Interviewer: A methionine lies on a helix of our target, next to a glutamate, putting a greasy side chain beside a charged one. The target is a bacterial DNA-binding protein, with this sequence: MVDKLIKRKEAAEMLGISLDTLDHARMEGLITYVQYVENGCVYFTEVGLQEYIARSTHRARPKDNNPTFRKKRTARSEIRHR

The starting binder is a nanobody, numbered sequentially along its chain: QVQLVESGGGVVQPGRSLRLSCAASGSTSNIKAMGWYRQAPGKQRELVASIFILFDSTNYADSVKGRFTISRDNSKNTMYLQMNSLKPEDTAVYYCYAFAVDRDYYGRDVMENYWGQGTQVTVSS

The predicted pose of the binder on its target:
């Protein structure tokens, strides 16, 4: 069955999150998207949005929600945050 | 913050119907999606049905499409799952959930999930 395509701004509104948060989720592979043309508009599906919610529901929130404070080998990102 | 109370579970014969209810209370204005998960003994919790509050958009697991219907009343704080043509494989604990988005001190999105206590549905001769 073909899912309705949802524009980027509408998808963010449906989830109640910022466009930046949505873009981050897309770039990290946390949310399914559709893009017909390289560097073109990005679309989402309702199923994809629900799968994203399920990921958040299944996983406990990270102990550290701020990536710049994670105790990993990421010295450069700490330096760049003011 | 948000409390979810399920009701309507029980024991029924195959082919019968049940209607589950989930009442939400507390800070409900931040809820963006609600829905139902179920977990059968020895199995992982699976999504059954969901609804996005802003657009009243619904999704269903393939195994329940055409038999189950998720809905909300106009108050937007109570959600229902109408379960028709019940089968033994629908036997599970059904959990209401809510997905909410708030903001932290720095203005960043904080996604929060709330779960009900679960209600048992048993479909058996």

How do the two meet?

Designer: All the structures and outcomes here are computed from a predicted interface, not measured. The binder's CDR2 covers that methionine, target Met14, along with nearby Glu10, Glu13 and Glu46. CDR3 reaches from the target's Gly16 to Ser18 loop across to Tyr52 and Ile53.

Interviewer: Each round is compared with the incumbent, the best design so far. What comes of p.Phe52Glu, p.Arg108Thr and p.Asp109Glu?

Designer: The variant ranks lower, with no reliable pose. Binder Phe52 normally rests on target Met14, Leu49 and Ile53, where a charge is probably unwelcome, though the other edits may contribute.

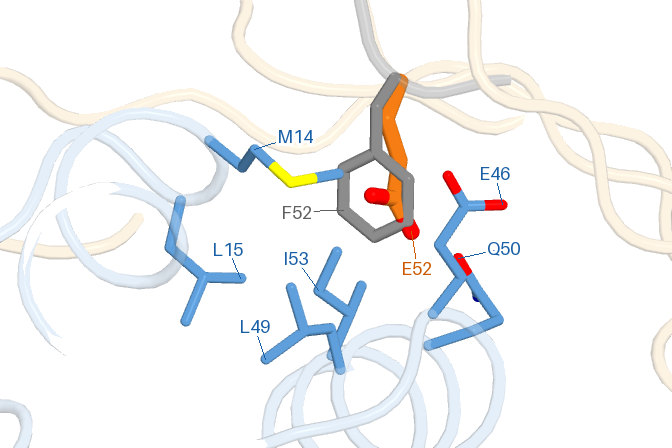
The p.Phe52Glu edit overlaid on the earlier pose near Met14, Leu49 and Ile53, with the old side chain gray, the new orange and target residues blue. Each close-up shows one of several predicted models, with close polar atoms joined by dashes; the text counts only contacts that most of the models share.

Interviewer: And p.Phe55Tyr with p.Ser57Arg, in CDR2?

Designer: Predicted binding is stronger, and this becomes the incumbent. Tyr55 keeps the ring's packing on target Glu10 and Met14. Arg57 replaces a hydrogen bond to target Glu46 with salt bridges to both Glu10 and Glu46, and touches Met14. A long cation seems suited to this acidic edge, but the edits share the credit.

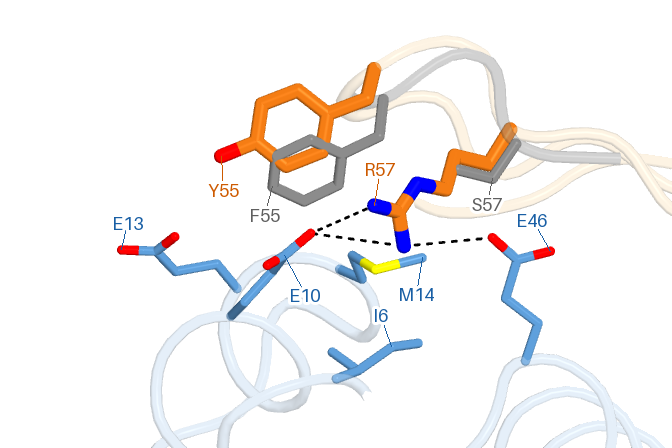
The p.Ser57Arg and p.Phe55Tyr edits with target Glu10, Met14 and Glu46.

Interviewer: What about p.Arg57Ser with p.Glu112Tyr?

Designer: Predicted binding is essentially unchanged, so the incumbent stays. The salt bridges disappear, while Tyr112 only grazes target Arg59. Either the tyrosine compensates or those bridges matter less than they appear to.

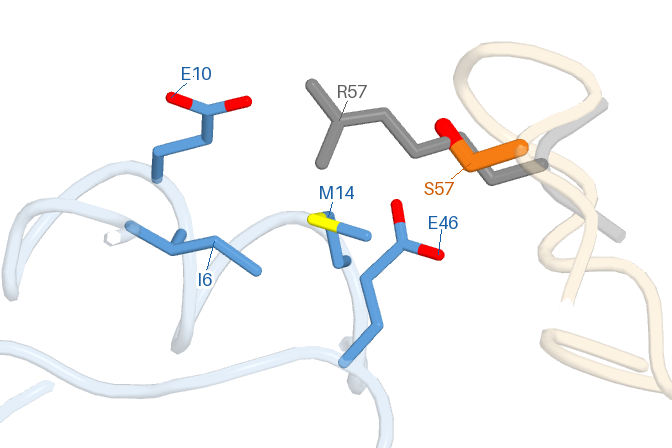
The p.Arg57Ser edit with target Glu10, Met14 and Glu46.

Interviewer: How do p.Val101Leu and p.Met111Tyr fare in CDR3?

Designer: They rank far lower, and the placement becomes uncertain. In the incumbent, Val101 lies against target Gly16 and Ile17, and Met111 against Ile17 and Tyr52. Enlarging both may crowd that surface.

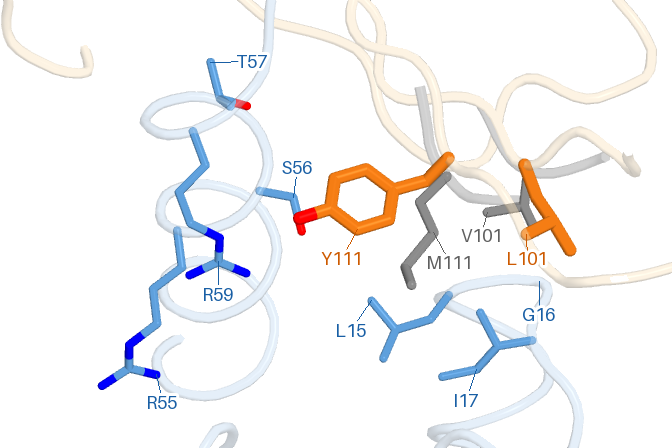
The p.Met111Tyr and p.Val101Leu edits overlaid on the earlier pose near target Gly16 and Ile17.

Interviewer: Take p.Ala33Phe with p.Asp102Thr.

Designer: Predicted binding is improved, and both carry forward. In CDR1, alanine hardly reaches target Ile53, whereas Phe33 packs against it and Gln50. Binder Phe52 and Asn59 gain contacts too, while Arg57 and Phe99 each lose some. Position 102 has no lasting contact either way, so the ring filling a gap is the likelier explanation.

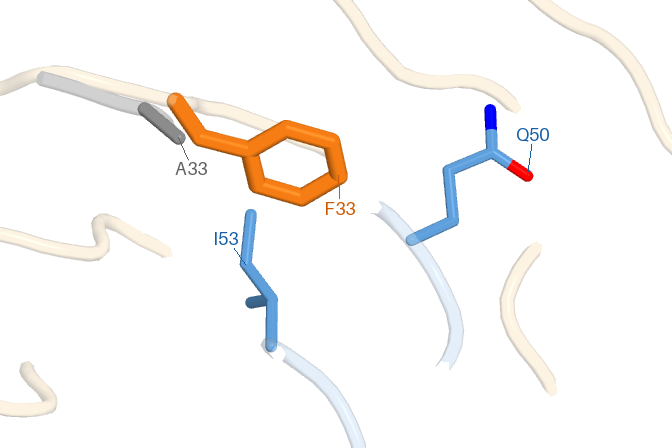
The p.Ala33Phe edit with target Gln50 and Ile53.

Interviewer: Then p.Phe33Ser with p.Arg108Lys?

Designer: That ranks lower. Ser33 only brushes target Gln50 and Ile53, the binder shifts, and its Asn59 lets go of Glu46 and Gln50. Position 108 makes no steady contact, which again suggests that bulk at 33 helps.

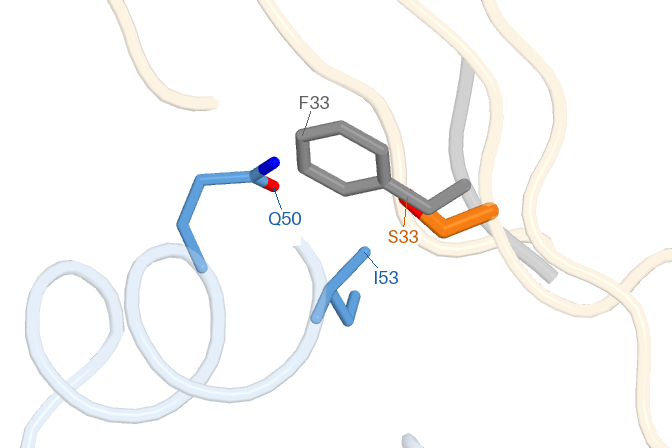
The p.Phe33Ser edit with target Gln50 and Ile53.

Interviewer: What happens with p.Phe99His, p.Arg108Lys and p.Met111Tyr?

Designer: Predicted binding is reduced. His99 still touches target Ile53, and Tyr111 adds packing on Ile17 and a hydrogen bond to Tyr52. But the pose moves, and binder Asn113 loses its bond to target Ser56. That, or a more polar ring at 99, may outweigh the additions.

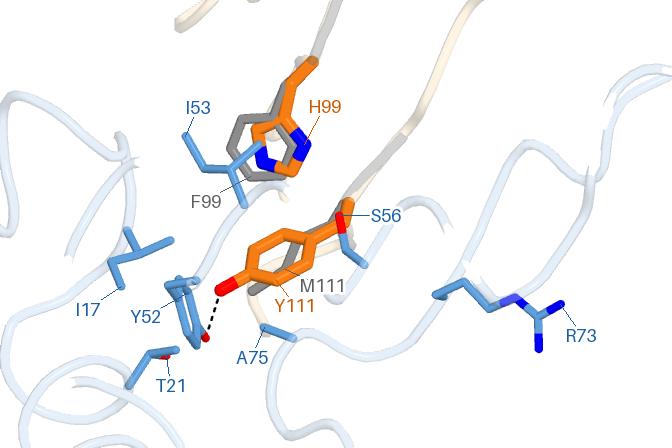
The p.Met111Tyr and p.Phe99His edits near target Ile17, Tyr52 and Ile53, with the old binder overlaid on the new pose.

Interviewer: And p.Val101Asn with p.Tyr105Trp?

Designer: Predicted binding is much weaker. Asn101 hydrogen-bonds to the backbone of target Gly16 but gives up valine's packing on Ile17, and the shifted binder loses its bond to Ser56. Position 105 has no steady partner before or after. A polar bond seems a poor exchange for that hydrophobic contact.

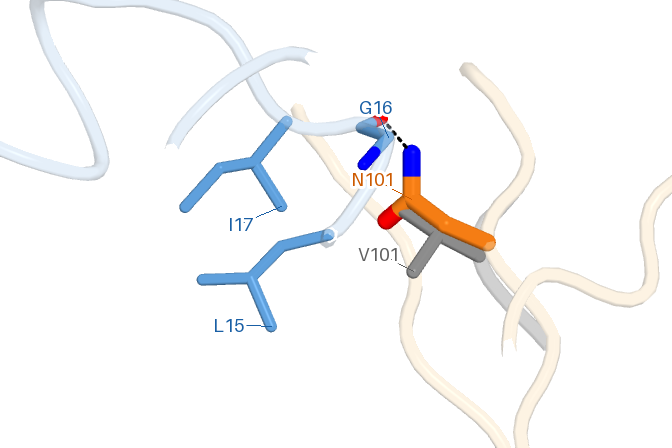
The p.Val101Asn edit near target Gly16 and Ile17, with the old binder overlaid on the new pose.

Interviewer: Where do p.Tyr97Met, p.Phe99Trp and p.Arg103Lys land?

Designer: Higher than the incumbent, which they replace. Phe99 packs only on target Ile53, but Trp99 spans Tyr52, Ile53 and His58 and hydrogen-bonds to the Leu15 backbone. Tryptophan offers both a broad ring and an NH donor, a plausible advantage, though it isn't isolated here. Met97 keeps target Ile53 and drops Thr57, while Lys103 stays marginal. As the pose adjusts, binder Met111 moves from target Tyr52 to Ile17, Thr21 and His58.

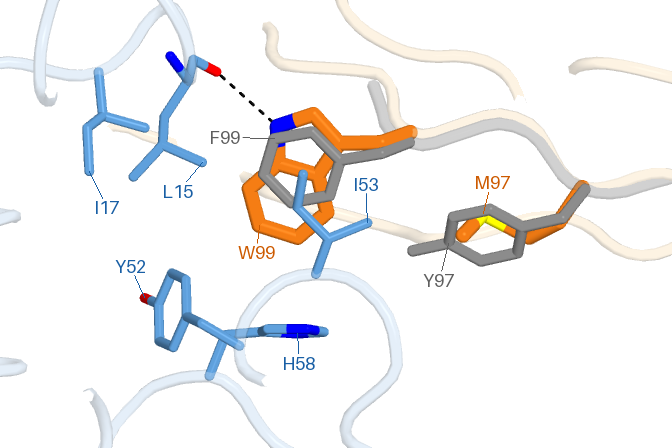
The p.Phe99Trp and p.Tyr97Met edits near target Leu15, Tyr52, Ile53 and His58, with the old binder overlaid on the new pose.

Interviewer: What of p.Phe33Asn, p.Trp99Phe and p.Thr102Asp?

Designer: Predicted binding is weaker. Asn33 trades packing on target Gln50 for a hydrogen bond, and binder Tyr37 and Ser50 bond to it too. Phe99 still packs, but loses target Tyr52, His58 and the Leu15 backbone bond. The extra polar contacts apparently cannot replace the larger rings.

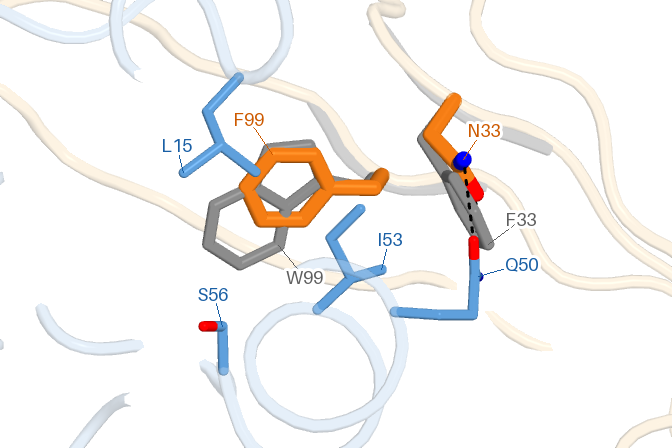
The p.Trp99Phe and p.Phe33Asn edits near target Leu15, Gln50 and Ile53, with the old binder overlaid on the new pose.

Interviewer: Consider p.Phe33Trp, p.Phe52Leu and p.Arg57Glu.

Designer: The design ranks far lower, without a dependable pose. Glu57 would face target Glu10 and Glu46, so repulsion is a natural suspect. Resizing both rings that cover target Gln50 and Ile53 could also hurt.

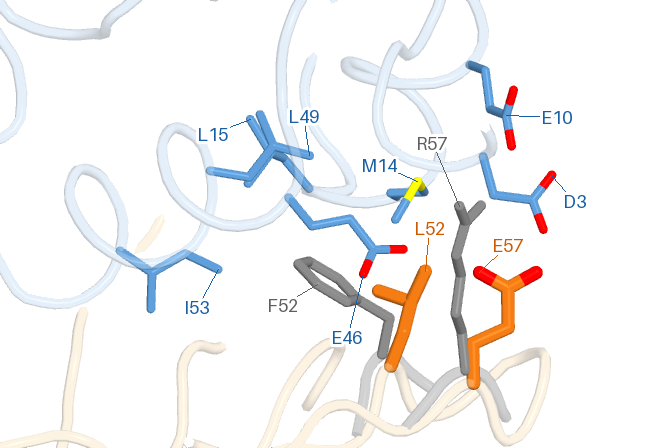
The p.Phe52Leu and p.Arg57Glu edits overlaid on the earlier pose near target Glu10, Met14, Glu46 and Ile53.

Interviewer: How about p.Lys32Thr, p.Ser50Asn and p.Asp109Tyr?

Designer: Predicted binding is sharply reduced, and no convincing complex emerges. The incumbent's Asp109 hydrogen-bonds to target Ser18, including its backbone, and to Thr21. A bulky phenol is unlikely to mimic that compact carboxylate. Shortening Lys32 may also cost its packing on target Leu15 and Gly16.

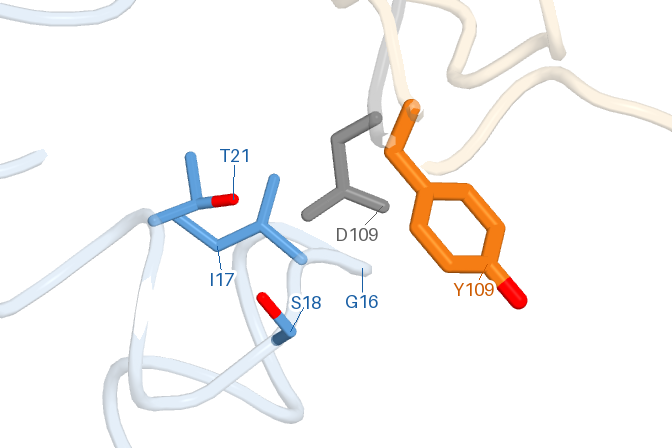
The p.Asp109Tyr edit overlaid on the earlier pose near target Ser18 and Thr21.

Interviewer: And p.Ser50Gly with p.Asn113Asp?

Designer: They rank much lower. Binder Ser50 has little contact to lose, but Asn113 bonds to the backbone of target Ile53 and Arg55, while Asp113 merely touches Thr57. Aspartate cannot donate to backbone carbonyls, which may explain it, although glycine could also loosen the binder. The pose shifts, and binder Met97, Trp99 and Met111 each lose a contact.

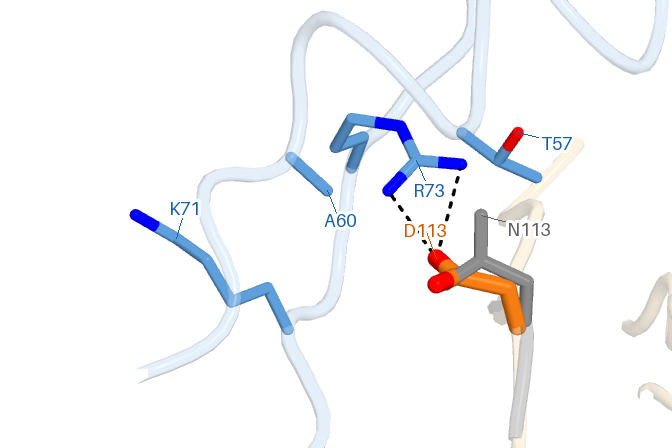
The p.Asn113Asp edit near target Thr57, with the old binder overlaid on the new pose.

Interviewer: What follows from p.Phe33Ala, p.Tyr55Phe and p.Asp109Glu?

Designer: Weaker predicted binding. Ala33 gives up most of the ring's packing, and Phe55 lacks the hydrogen bond that the incumbent's Tyr55 makes to target Glu13. Glu109 preserves the bonds to target Ser18 and Thr21, so the clearer losses lie with the other edits.

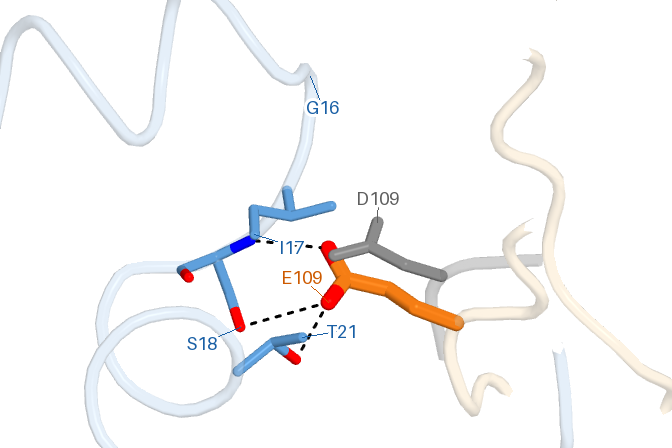
The p.Asp109Glu edit with target Ile17, Ser18 and Thr21.

Interviewer: Take p.Phe52Val, p.Trp99Ile and p.Asp109Met.

Designer: That variant ranks far lower and has no trustworthy pose. Two broad rings shrink, and methionine cannot reproduce aspartate's bonds to target Ser18 and Thr21. Any of these could be responsible.

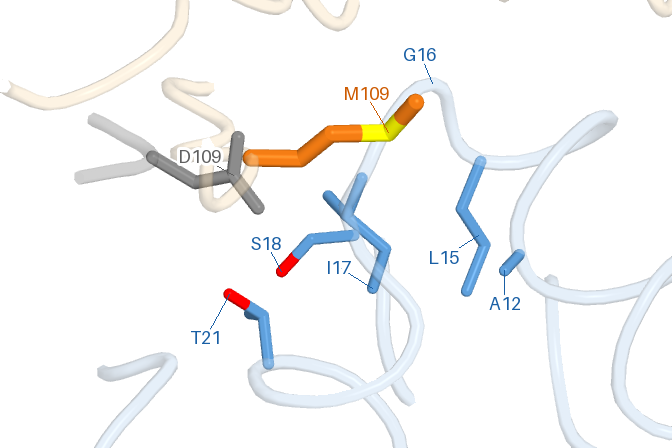
The p.Asp109Met edit overlaid on the earlier pose near target Ile17, Ser18 and Thr21.

Interviewer: What about p.Ser50Thr, p.Phe52Tyr and p.Tyr55Met?

Designer: Predicted binding is reduced. The binder's new Tyr52 bonds to target Glu46 and keeps Met14, but leaves Leu49, Gln50 and Ile53. Its hydroxyl may draw the ring off the hydrophobic patch. Met55 loses target Glu10 and the bond to Glu13, while Thr50 remains peripheral.

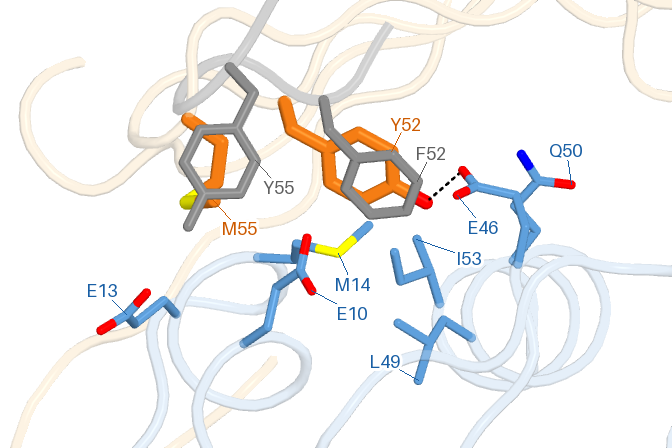
The p.Phe52Tyr and p.Tyr55Met edits with target Glu13, Met14, Glu46 and Ile53.

Interviewer: And p.Arg57Gln with p.Asn113Phe?

Designer: Predicted binding is far weaker. Gln57 touches target Glu46 without salt bridges, and Phe113 lies on Ser56 and Thr57 without backbone bonds. The binder shifts and sheds other CDR3 contacts. Since an earlier round tolerates losing the arginine, I suspect position 113 more.

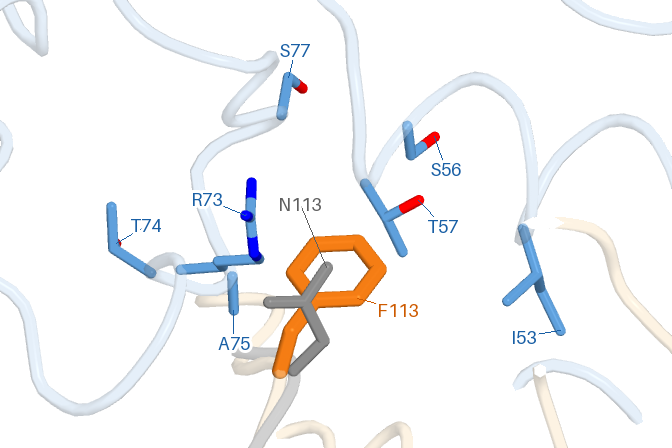
The p.Asn113Phe edit near target Ser56 and Thr57, with the old binder overlaid on the new pose.

Interviewer: How do p.Trp99Glu and p.Asn113Glu compare?

Designer: They rank far below the incumbent, with the pose unresolved. Both replace hydrogen-bond donors with carboxylates, and the one at 99 would face the largely hydrophobic surface around target Tyr52 and Ile53. Both look chemically mismatched.

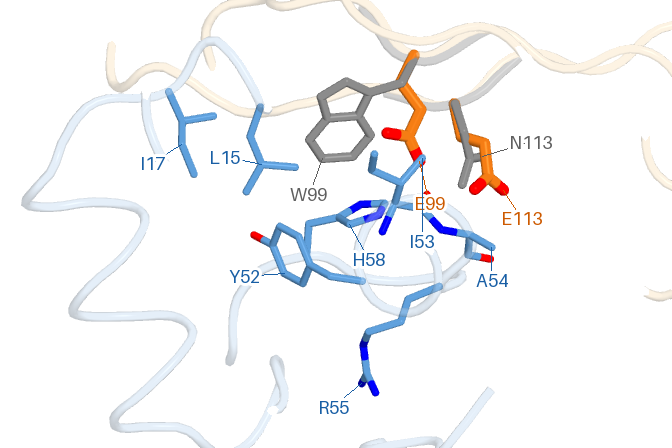
The p.Trp99Glu and p.Asn113Glu edits overlaid on the earlier pose near target Leu15, Tyr52, Ile53 and Arg55.

Interviewer: What comes of p.Phe33Leu with p.Arg57Tyr?

Designer: Predicted binding is greatly reduced. Leu33 keeps target Ile53 but loses Gln50. Tyr57 swaps the salt bridges for packing on target Lys4, Ile6, Met14 and Glu46. The pose moves, and binder Asn59, Met97 and Trp99 lose contacts while gaining some others, so the new packing may come at the expense of overall fit.

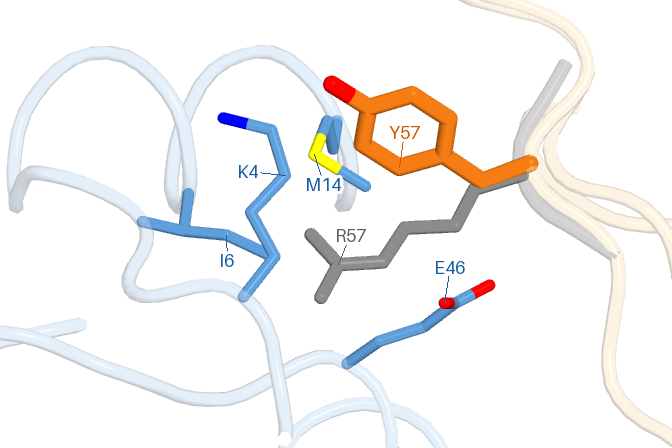
The p.Arg57Tyr edit near target Lys4, Ile6, Met14 and Glu46, with the old binder overlaid on the new pose.

Interviewer: Which design is best overall?

Designer: The one carrying p.Ala33Phe, p.Phe55Tyr, p.Ser57Arg, p.Tyr97Met, p.Phe99Trp, p.Asp102Thr and p.Arg103Lys. It ranks far higher than the start, with a confidently predicted interface. Its sequence is: QVQLVESGGGVVQPGRSLRLSCAASGSTSNIKFMGWYRQAPGKQRELVASIFILYDRTNYADSVKGRFTISRDNSKNTMYLQMNSLKPEDTAVYYCMAWAVTKDYYGRDVMENYWGQGTQVTVSS

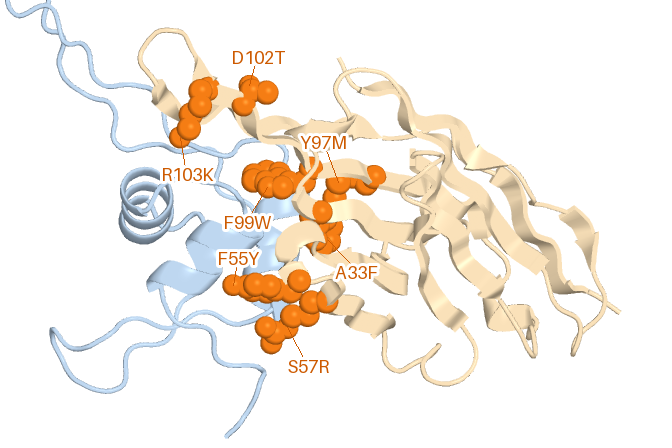
The final complex, with the target pale blue, the binder pale orange and side chains that differ from the start as orange spheres.

Interviewer: So what does this target want from a binder?

Designer: The predictions favor aromatic cover for the surface around target Met14, Leu49, Gln50 and Ile53, with phenylalanine at binder positions 33 and 52, and tryptophan at 99 reaching the Leu15 backbone. Binder Val101 and Met111 add hydrophobic packing on target Ile17.

Around the edges, they favor a carboxylate at binder 109 for target Ser18 and Thr21, and asparagine at 113 for the Ile53 and Arg55 backbone. Binder Tyr55 and Arg57 suit the target's glutamates, though serine at 57 ranks about the same in one variant.

Most edits come in groups, so individual roles are inferred. Still, the predictions argue against shrinking the central rings, placing acids at binder 52, 57, 99 or 113, and giving up hydrophobic packing for an extra hydrogen bond.